# Side-chain changes in an antibody Fv against a bacterial DNA methyltransferase

The target is a bacterial DNA methyltransferase, possibly a single domain of it.

Target sequence: MDDARVKRVRAVVAAIPAGEVLSYGEVAGRAGLQSARLVGRILAESHGLPWHRVIRADGTPTPHLAAQQIALLRAEGVRLVKGRIAR

Starting Fv (heavy chain, HC, and light chain, LC, each numbered sequentially): VH: QVQLQQSGAELMKPGASVKISCKATGYTFDIGAIEWVKQRPGHGLEWIGEIFPQIDFAHYNEKFKGKATFTADKSSNTAYMQLSSLTSEDSAVYYCARGPYKGFDPAAYWGQGTSVTVSS VL: DIKMTQSPSSMYASLGERVTITCKASQDINSFLNWFQQKPGKSPKTLIYRASNLMDGVPSRFSGSGSGQDYSLTISSLEYEDMGIYYCLQYLRAPPTFGSGTKLEIK

Predicted starting complex, target first:
């Protein structure tokens, strides 16, 4: 994976303010990437980013981190509506 | 209130380089980007790229790689764009811009523009 | 790159008329679209972000709507100060790209 693409994804994610969210696909698009899956891999290998502000396209949390992600988002004023993160 | 103040107009010779500044007031550079946009009559508006000052990282439109170079000085709250190897095609008004305060969306606040004229 | 097709390229309208300007994206941009107004000799002024959110200080006669590939800016009752060129910008995918503009003139 080329270093510039990793840096672009990290920059986009770092810039998401508290109380807002983006989907993996939206992060990919802004970073000029074709694949939302690459965003997920980059975040898994990254430290100190607001990863909790990146959600799945259907509005649901990341499965194995759901409880932590929901707690962090709620602390920032983000609500869940019908099991989906409200935007 | 967010304001972006750009440096003044430049009259340049072909082959030279020019550096345009964009000073932000009403906020301190945060994690968000400062964007640069080119406007020529008959060619519309073009996104040149952006710099994230807090992490000193630039993302360029491929069309402008090698032409534009972005820097930022956090201590003076100022972003810069340098244009190299100037030609008549670089004659344009250049804007800096940024998203809304505490928002993700780009291009919410604009500088007043800097006119660059490259003489023959 | 996502192409933005803006219509009409220019138009005349009377004071008090309802004006609608459209942008069509070459692919779905999921409402990641801003609208700008530019008056002669001035920098652009953002009116609407994320397709439908009015910037602070922008008159309520301006509104934005649309989804997918099709977006509209509406001025409910045209005023003299609304003359200028209107642009859209998509920012779902890099590079962000602008529409070619709509010049609005008052009869």

All structures and binding outcomes are computational predictions, and none has been measured.

## Design 1: HC F57D + LC N30D

Introducing HC F57D + LC N30D sharply lowers predicted affinity relative to the starting Fv, the initial template. HC Phe57, in CDR-H2, lies against target Lys7, Arg8 and Ala11, and LC Asn30, in CDR-L1, hydrogen-bonds to target Glu26. The variant has no reliable pose. Lost aromatic packing and a negative charge beside Glu26 are both plausible causes.

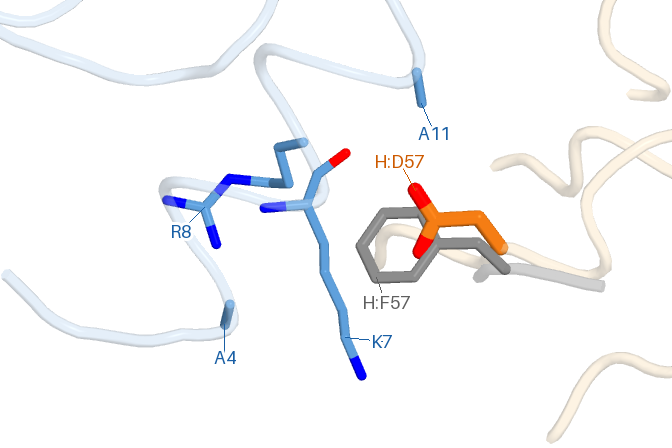
HC F57D overlaid on the template pose near target Lys7, Arg8 and Ala11, with the old side chain gray, the new one orange and target residues blue. Only one of the repeated predictions is pictured each time, with dashes for its possible hydrogen bonds; the discussion ignores those that don't recur across predictions.

## Design 2: LC R93Y

Modelled engagement of the target by the LC R93Y variant falls steeply. LC Arg93, in CDR-L3, rests on target Gly29 and hydrogen-bonds to the backbone of Leu33. With tyrosine, the binder cannot be placed with confidence, suggesting that a rigid, neutral ring substitutes poorly for a flexible, positive side chain here.

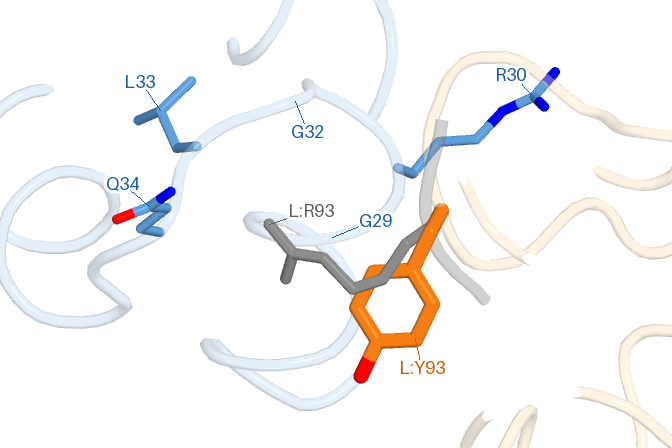
LC R93Y with target Gly29, Arg30 and Leu33.

## Design 3: HC F52Y + HC F57A

With HC F52Y + HC F57A, binding rises in the model, and this design becomes the template. HC Tyr52 keeps the phenylalanine's contact with target Ala11. HC Ala57 retains Lys7 but gives up Arg8 and Ala11, while HC His59 newly meets target Ala31. Less bulk may let CDR-H2 settle better against the helix, although neither change is tested alone.

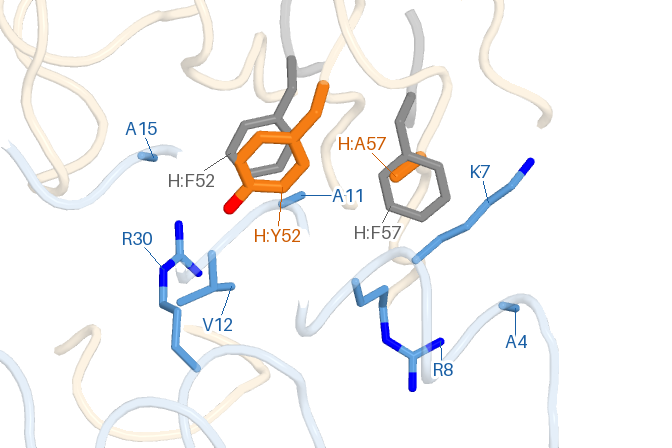
HC F52Y + HC F57A with target Lys7, Arg8, Ala11 and Val12.

## Design 4: HC Y52P + HC F104M

For HC Y52P + HC F104M, predicted binding deteriorates greatly against the template. HC Pro52 only grazes target Ala11, which the tyrosine covers. In CDR-H3, HC Met104 keeps the phenylalanine's contact with target Leu22 and adds Ile16, Pro17, Glu20 and a backbone hydrogen bond to Arg30. However, the pose shifts and HC Ile31 leaves target Ala14. The gains in CDR-H3 may not offset the poorer fit along the helix.

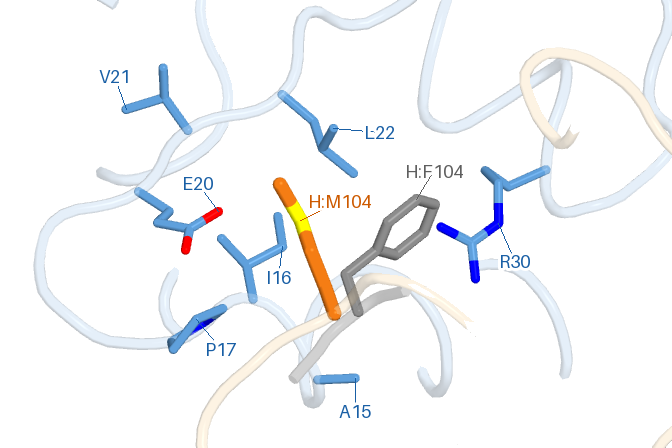
HC F104M with target Ile16, Pro17, Glu20, Leu22 and Arg30.

## Design 5: HC I55F

The calculation for HC I55F gives tighter binding, and the change is carried forward. HC Ile55, in CDR-H2, contacts only target Ala11, whereas phenylalanine spans Arg10, Ala11 and Ala14. HC Ala57 also reaches target Arg8. The small alanines probably leave an open, nonpolar helix face that a broad ring covers well.

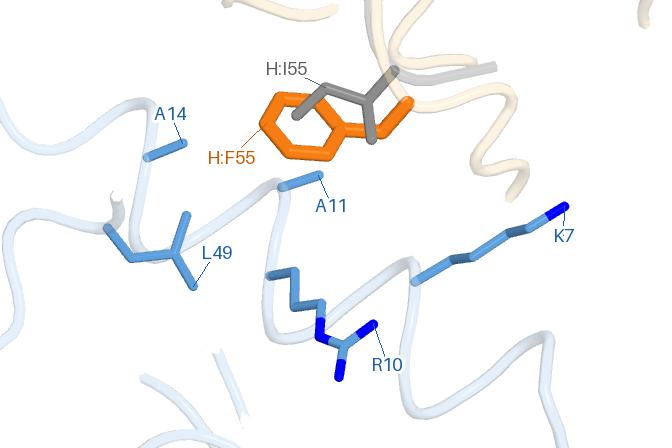
HC I55F with target Arg10, Ala11 and Ala14.

## Design 6: HC I31L + HC G103S

Carrying HC I31L + HC G103S, the binder improves in predicted binding and becomes the template. In CDR-H1, HC Leu31 keeps the isoleucine's contact with target Ala15 but not Ala14. HC Ser103, in CDR-H3, skims target Pro17 and Glu20, where glycine skims Ala15 and Pro17.

HC His59 gains a hydrogen bond to the target Arg30 backbone, while HC Phe55 loses Arg10 and HC Ala57 loses Arg8. The benefit may come from a subtle reseating and cannot be assigned to either change.

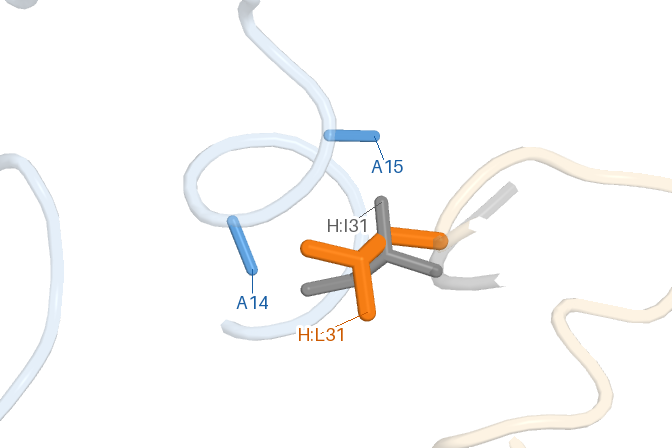
HC I31L with target Ala14 and Ala15.

## Design 7: HC D105R

Introducing HC D105R greatly lowers predicted affinity. HC Asp105, in CDR-H3, sits near the similarly charged target Glu20, so reversing its charge might seem helpful, but arginine finds no stable partner. HC Phe104 loses its Glu20 contact and its backbone hydrogen bond to target Arg30. LC Arg50, in CDR-L2, trades a salt bridge with Glu20 for an unfavorable approach to target Arg87. The aspartate may help position these neighbors.

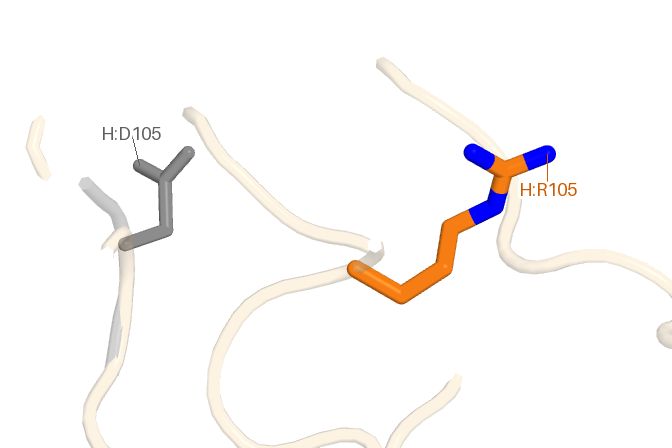
HC D105R, with the previous binder overlaid on the new pose and no target residue near enough to draw.

## Design 8: LC F32P

Computed engagement by the LC F32P variant weakens. LC Phe32, in CDR-L1, packs against target Leu22 and Glu26, while proline makes no lasting contact. The hydrogen bonds from LC Asn30 to target Glu26 and from HC His59 to target Arg30 also disappear. New contacts elsewhere, including HC Phe104 with target Pro17, apparently cannot make up for these losses.

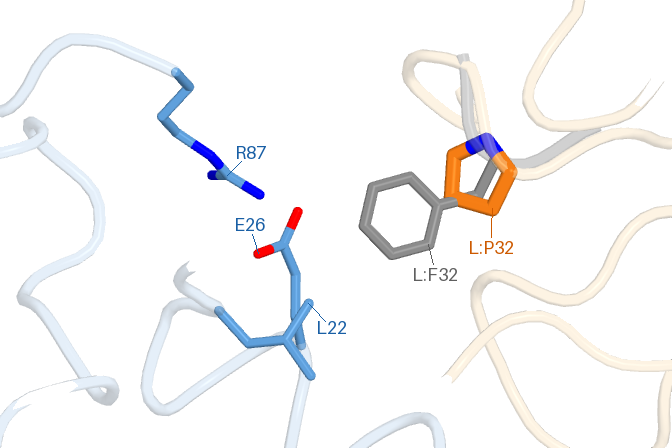
LC F32P with target Leu22, Glu26 and Arg87.

## Design 9: HC A57L + LC R93G

With HC A57L + LC R93G, modelled binding drops steeply. In the template, HC Ala57 touches target Lys7 and LC Arg93 lies on target Gly29. The variant yields no dependable pose, so the effects of adding bulk at one site and removing a side chain at the other cannot be separated.

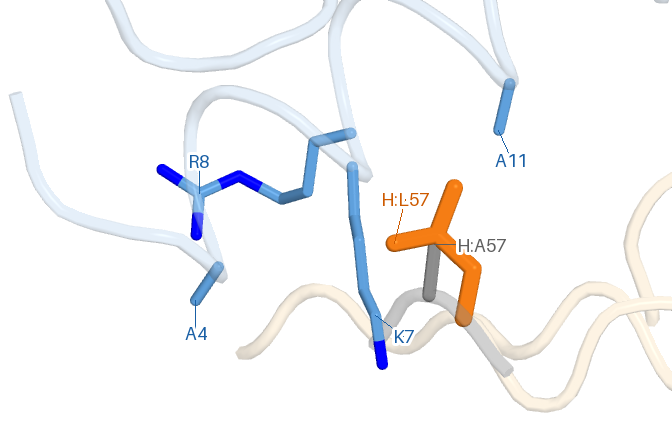
HC A57L overlaid on the template pose near target Lys7, Arg8 and Ala11.

## Design 10: HC F55R + LC F32G

For HC F55R + LC F32G, predicted binding deteriorates severely. The pair removes the HC ring that covers target Ala11 and Ala14 and the LC ring that covers Leu22 and Glu26. No trustworthy pose emerges. Beyond the lost packing, the new arginine may be repelled by a helix that already bears Lys7, Arg8 and Arg10.

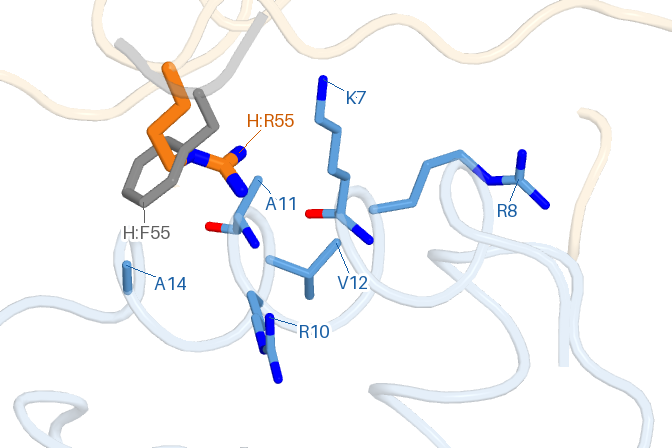
HC F55R overlaid on the template pose near target Arg10, Ala11 and Ala14.

## Design 11: HC D105P

The calculation for HC D105P gives much weaker binding. Proline removes the negative charge near target Glu20 but forms no steady contact. As with arginine, HC Phe104 loses Glu20 and its hydrogen bond to target Arg30, and here HC Tyr52 also leaves target Val12. That two such different replacements disturb the same neighbor suggests that HC Asp105 supports the shape of CDR-H3.

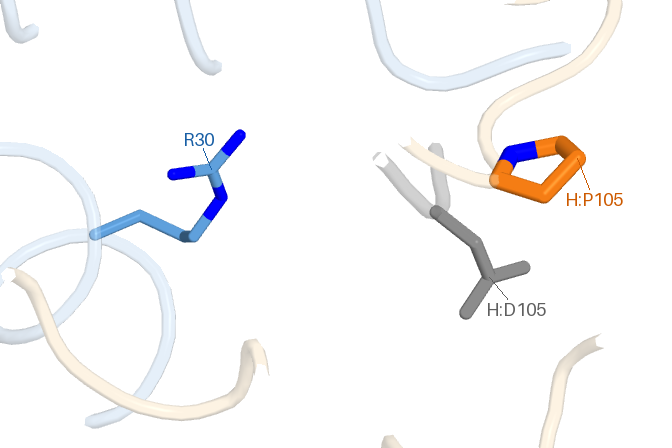
HC D105P with target Arg30.

## Design 12: HC H59M + LC F32N

Carrying HC H59M + LC F32N, the binder is predicted to bind less well than the template. HC Met59, in CDR-H2, preserves histidine's packing with target Arg8 and Ala31 but not its hydrogen bond to the Arg30 backbone. LC Asn32 hydrogen-bonds to Arg30 instead of covering Leu22 and Glu26. HC Phe104 and LC Tyr91 also gain contacts with Arg30, yet these seem insufficient to replace the original interactions.

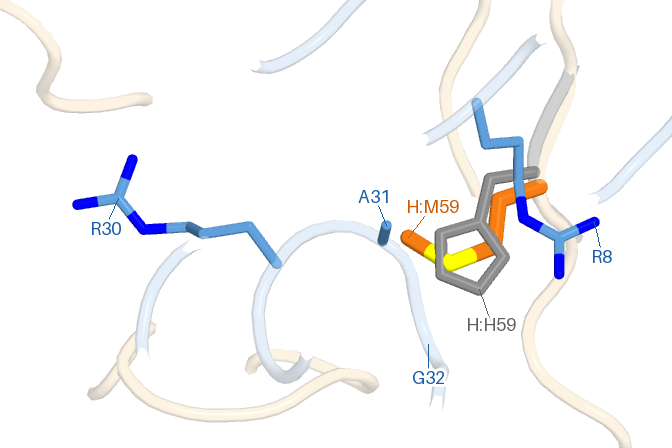
HC H59M with target Arg8, Arg30 and Ala31.

## Design 13: HC D56N

Introducing HC D56N leaves predicted affinity about the same, and the template is kept. HC Asp56, in CDR-H2, only brushes target Lys7, while asparagine forms a backbone hydrogen bond to it. Neither that bond nor the negative charge appears to matter much at this peripheral site.

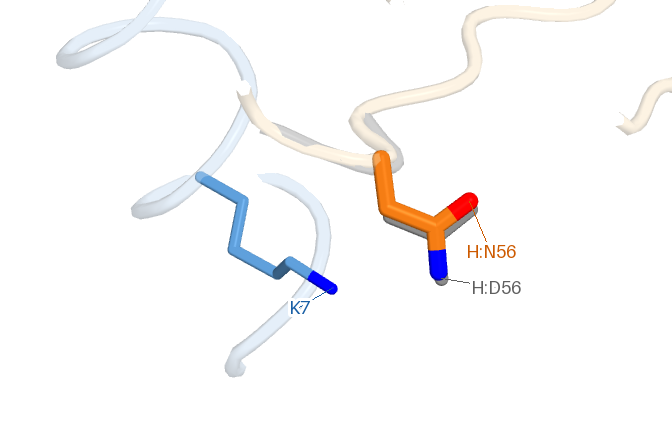
HC D56N with target Lys7.

## Design 14: HC A57L + HC S103G

Modelled engagement by the HC A57L + HC S103G variant declines sharply. HC Leu57 adds target Arg8 to alanine's Lys7 contact, and HC Gly103 skims Pro17 but no longer Glu20. HC Tyr52 loses target Val12, and HC His59 loses its hydrogen bond to target Arg30. Both designs with HC Leu57 fare poorly, consistent with crowding in CDR-H2, although each includes another change.

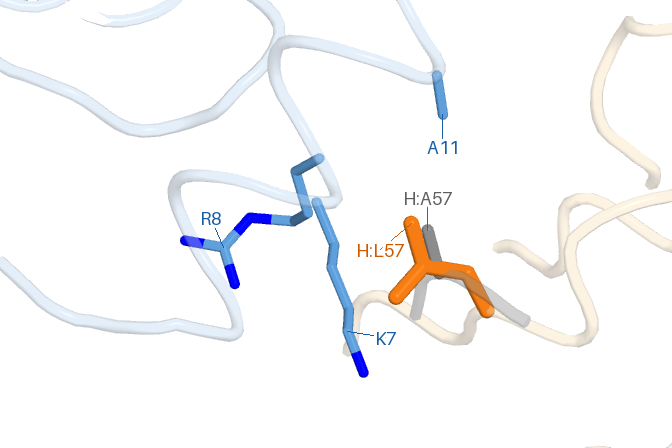
HC A57L with target Lys7, Arg8 and Ala11.

## Design 15: LC R93K

With LC R93K, binding holds roughly steady in the model, and the template stays. Lysine touches target Gly29 more lightly than arginine does. Set beside the tyrosine and glycine designs, this suggests that a long, flexible, positive side chain matters more than close packing here.

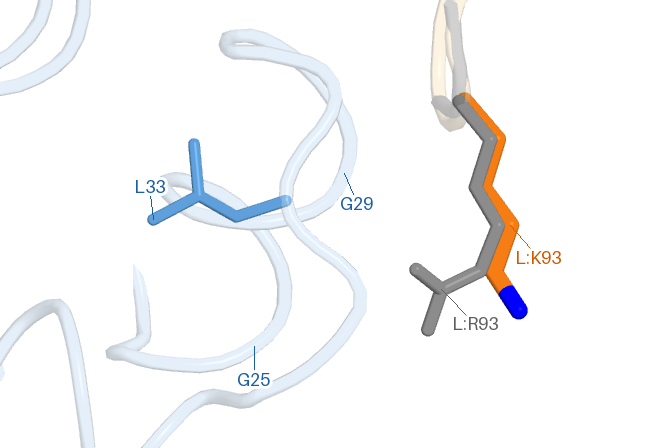
LC R93K with target Gly25, Gly29 and Leu33.

## Design 16: HC F104L + LC N30K

For HC F104L + LC N30K, predicted binding is essentially unchanged, and neither change is adopted. HC Leu104 preserves the phenylalanine's contacts with target Glu20, Leu22 and Arg30 and adds Ile16 and Pro17. LC Lys30 turns the hydrogen bond with target Glu26 into a salt bridge. The contacts do not explain the lack of gain, and opposing effects remain possible.

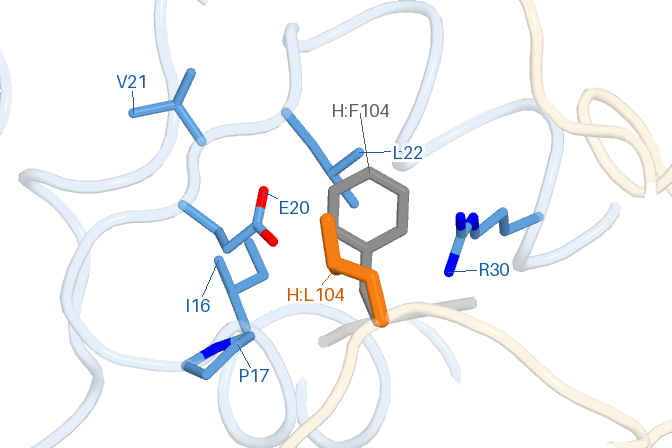
HC F104L with target Ile16, Pro17, Glu20, Leu22 and Arg30.

## Resulting Fv

Design 6 is the best overall, combining HC I31L + F52Y + I55F + F57A + G103S with the original LC. Its interface is modelled with confidence, and its predicted binding is far stronger than that of the starting Fv.

Sequence: VH: QVQLQQSGAELMKPGASVKISCKATGYTFDLGAIEWVKQRPGHGLEWIGEIYPQFDAAHYNEKFKGKATFTADKSSNTAYMQLSSLTSEDSAVYYCARGPYKSFDPAAYWGQGTSVTVSS VL: DIKMTQSPSSMYASLGERVTITCKASQDINSFLNWFQQKPGKSPKTLIYRASNLMDGVPSRFSGSGSGQDYSLTISSLEYEDMGIYYCLQYLRAPPTFGSGTKLEIK

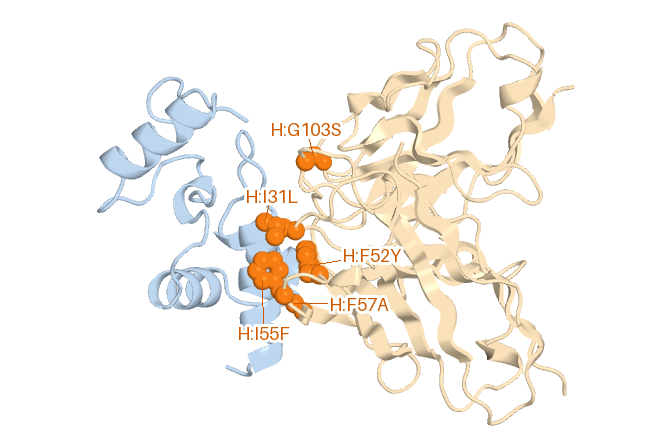
The final complex, with the target pale blue, the binder pale orange and side chains that differ from the start as orange spheres.

## What the predictions favor

Along the target helix from Lys7 to Ala15, the predictions favor aromatic rings at HC 52 and HC 55 over the alanine-rich face, with an aliphatic residue at HC 31. Phenylalanine at HC 55 is the only individually isolated gain. Paired changes point to a small residue at HC 57 and to histidine at HC 59, which can hydrogen-bond to the target Arg30 backbone.

Around target Glu20, Leu22 and Glu26, they favor a large hydrophobic side chain at HC 104, phenylalanine at LC 32 and a hydrogen-bond donor at LC 30. They also favor keeping HC Asp105, despite its charge, and the salt bridge from LC Arg50 to Glu20. Near target Gly29, whose backbone pairs with that of LC Ala94, arginine or lysine suits LC 93.

The models argue against proline at HC 105 or LC 32, arginine at HC 105 and tyrosine at LC 93. Less certainly, they disfavor proline at HC 52, arginine at HC 55, leucine at HC 57 and aspartate at HC 57 or LC 30. Added contacts alone do not ensure tighter predicted binding, especially when existing packing or hydrogen bonds are lost.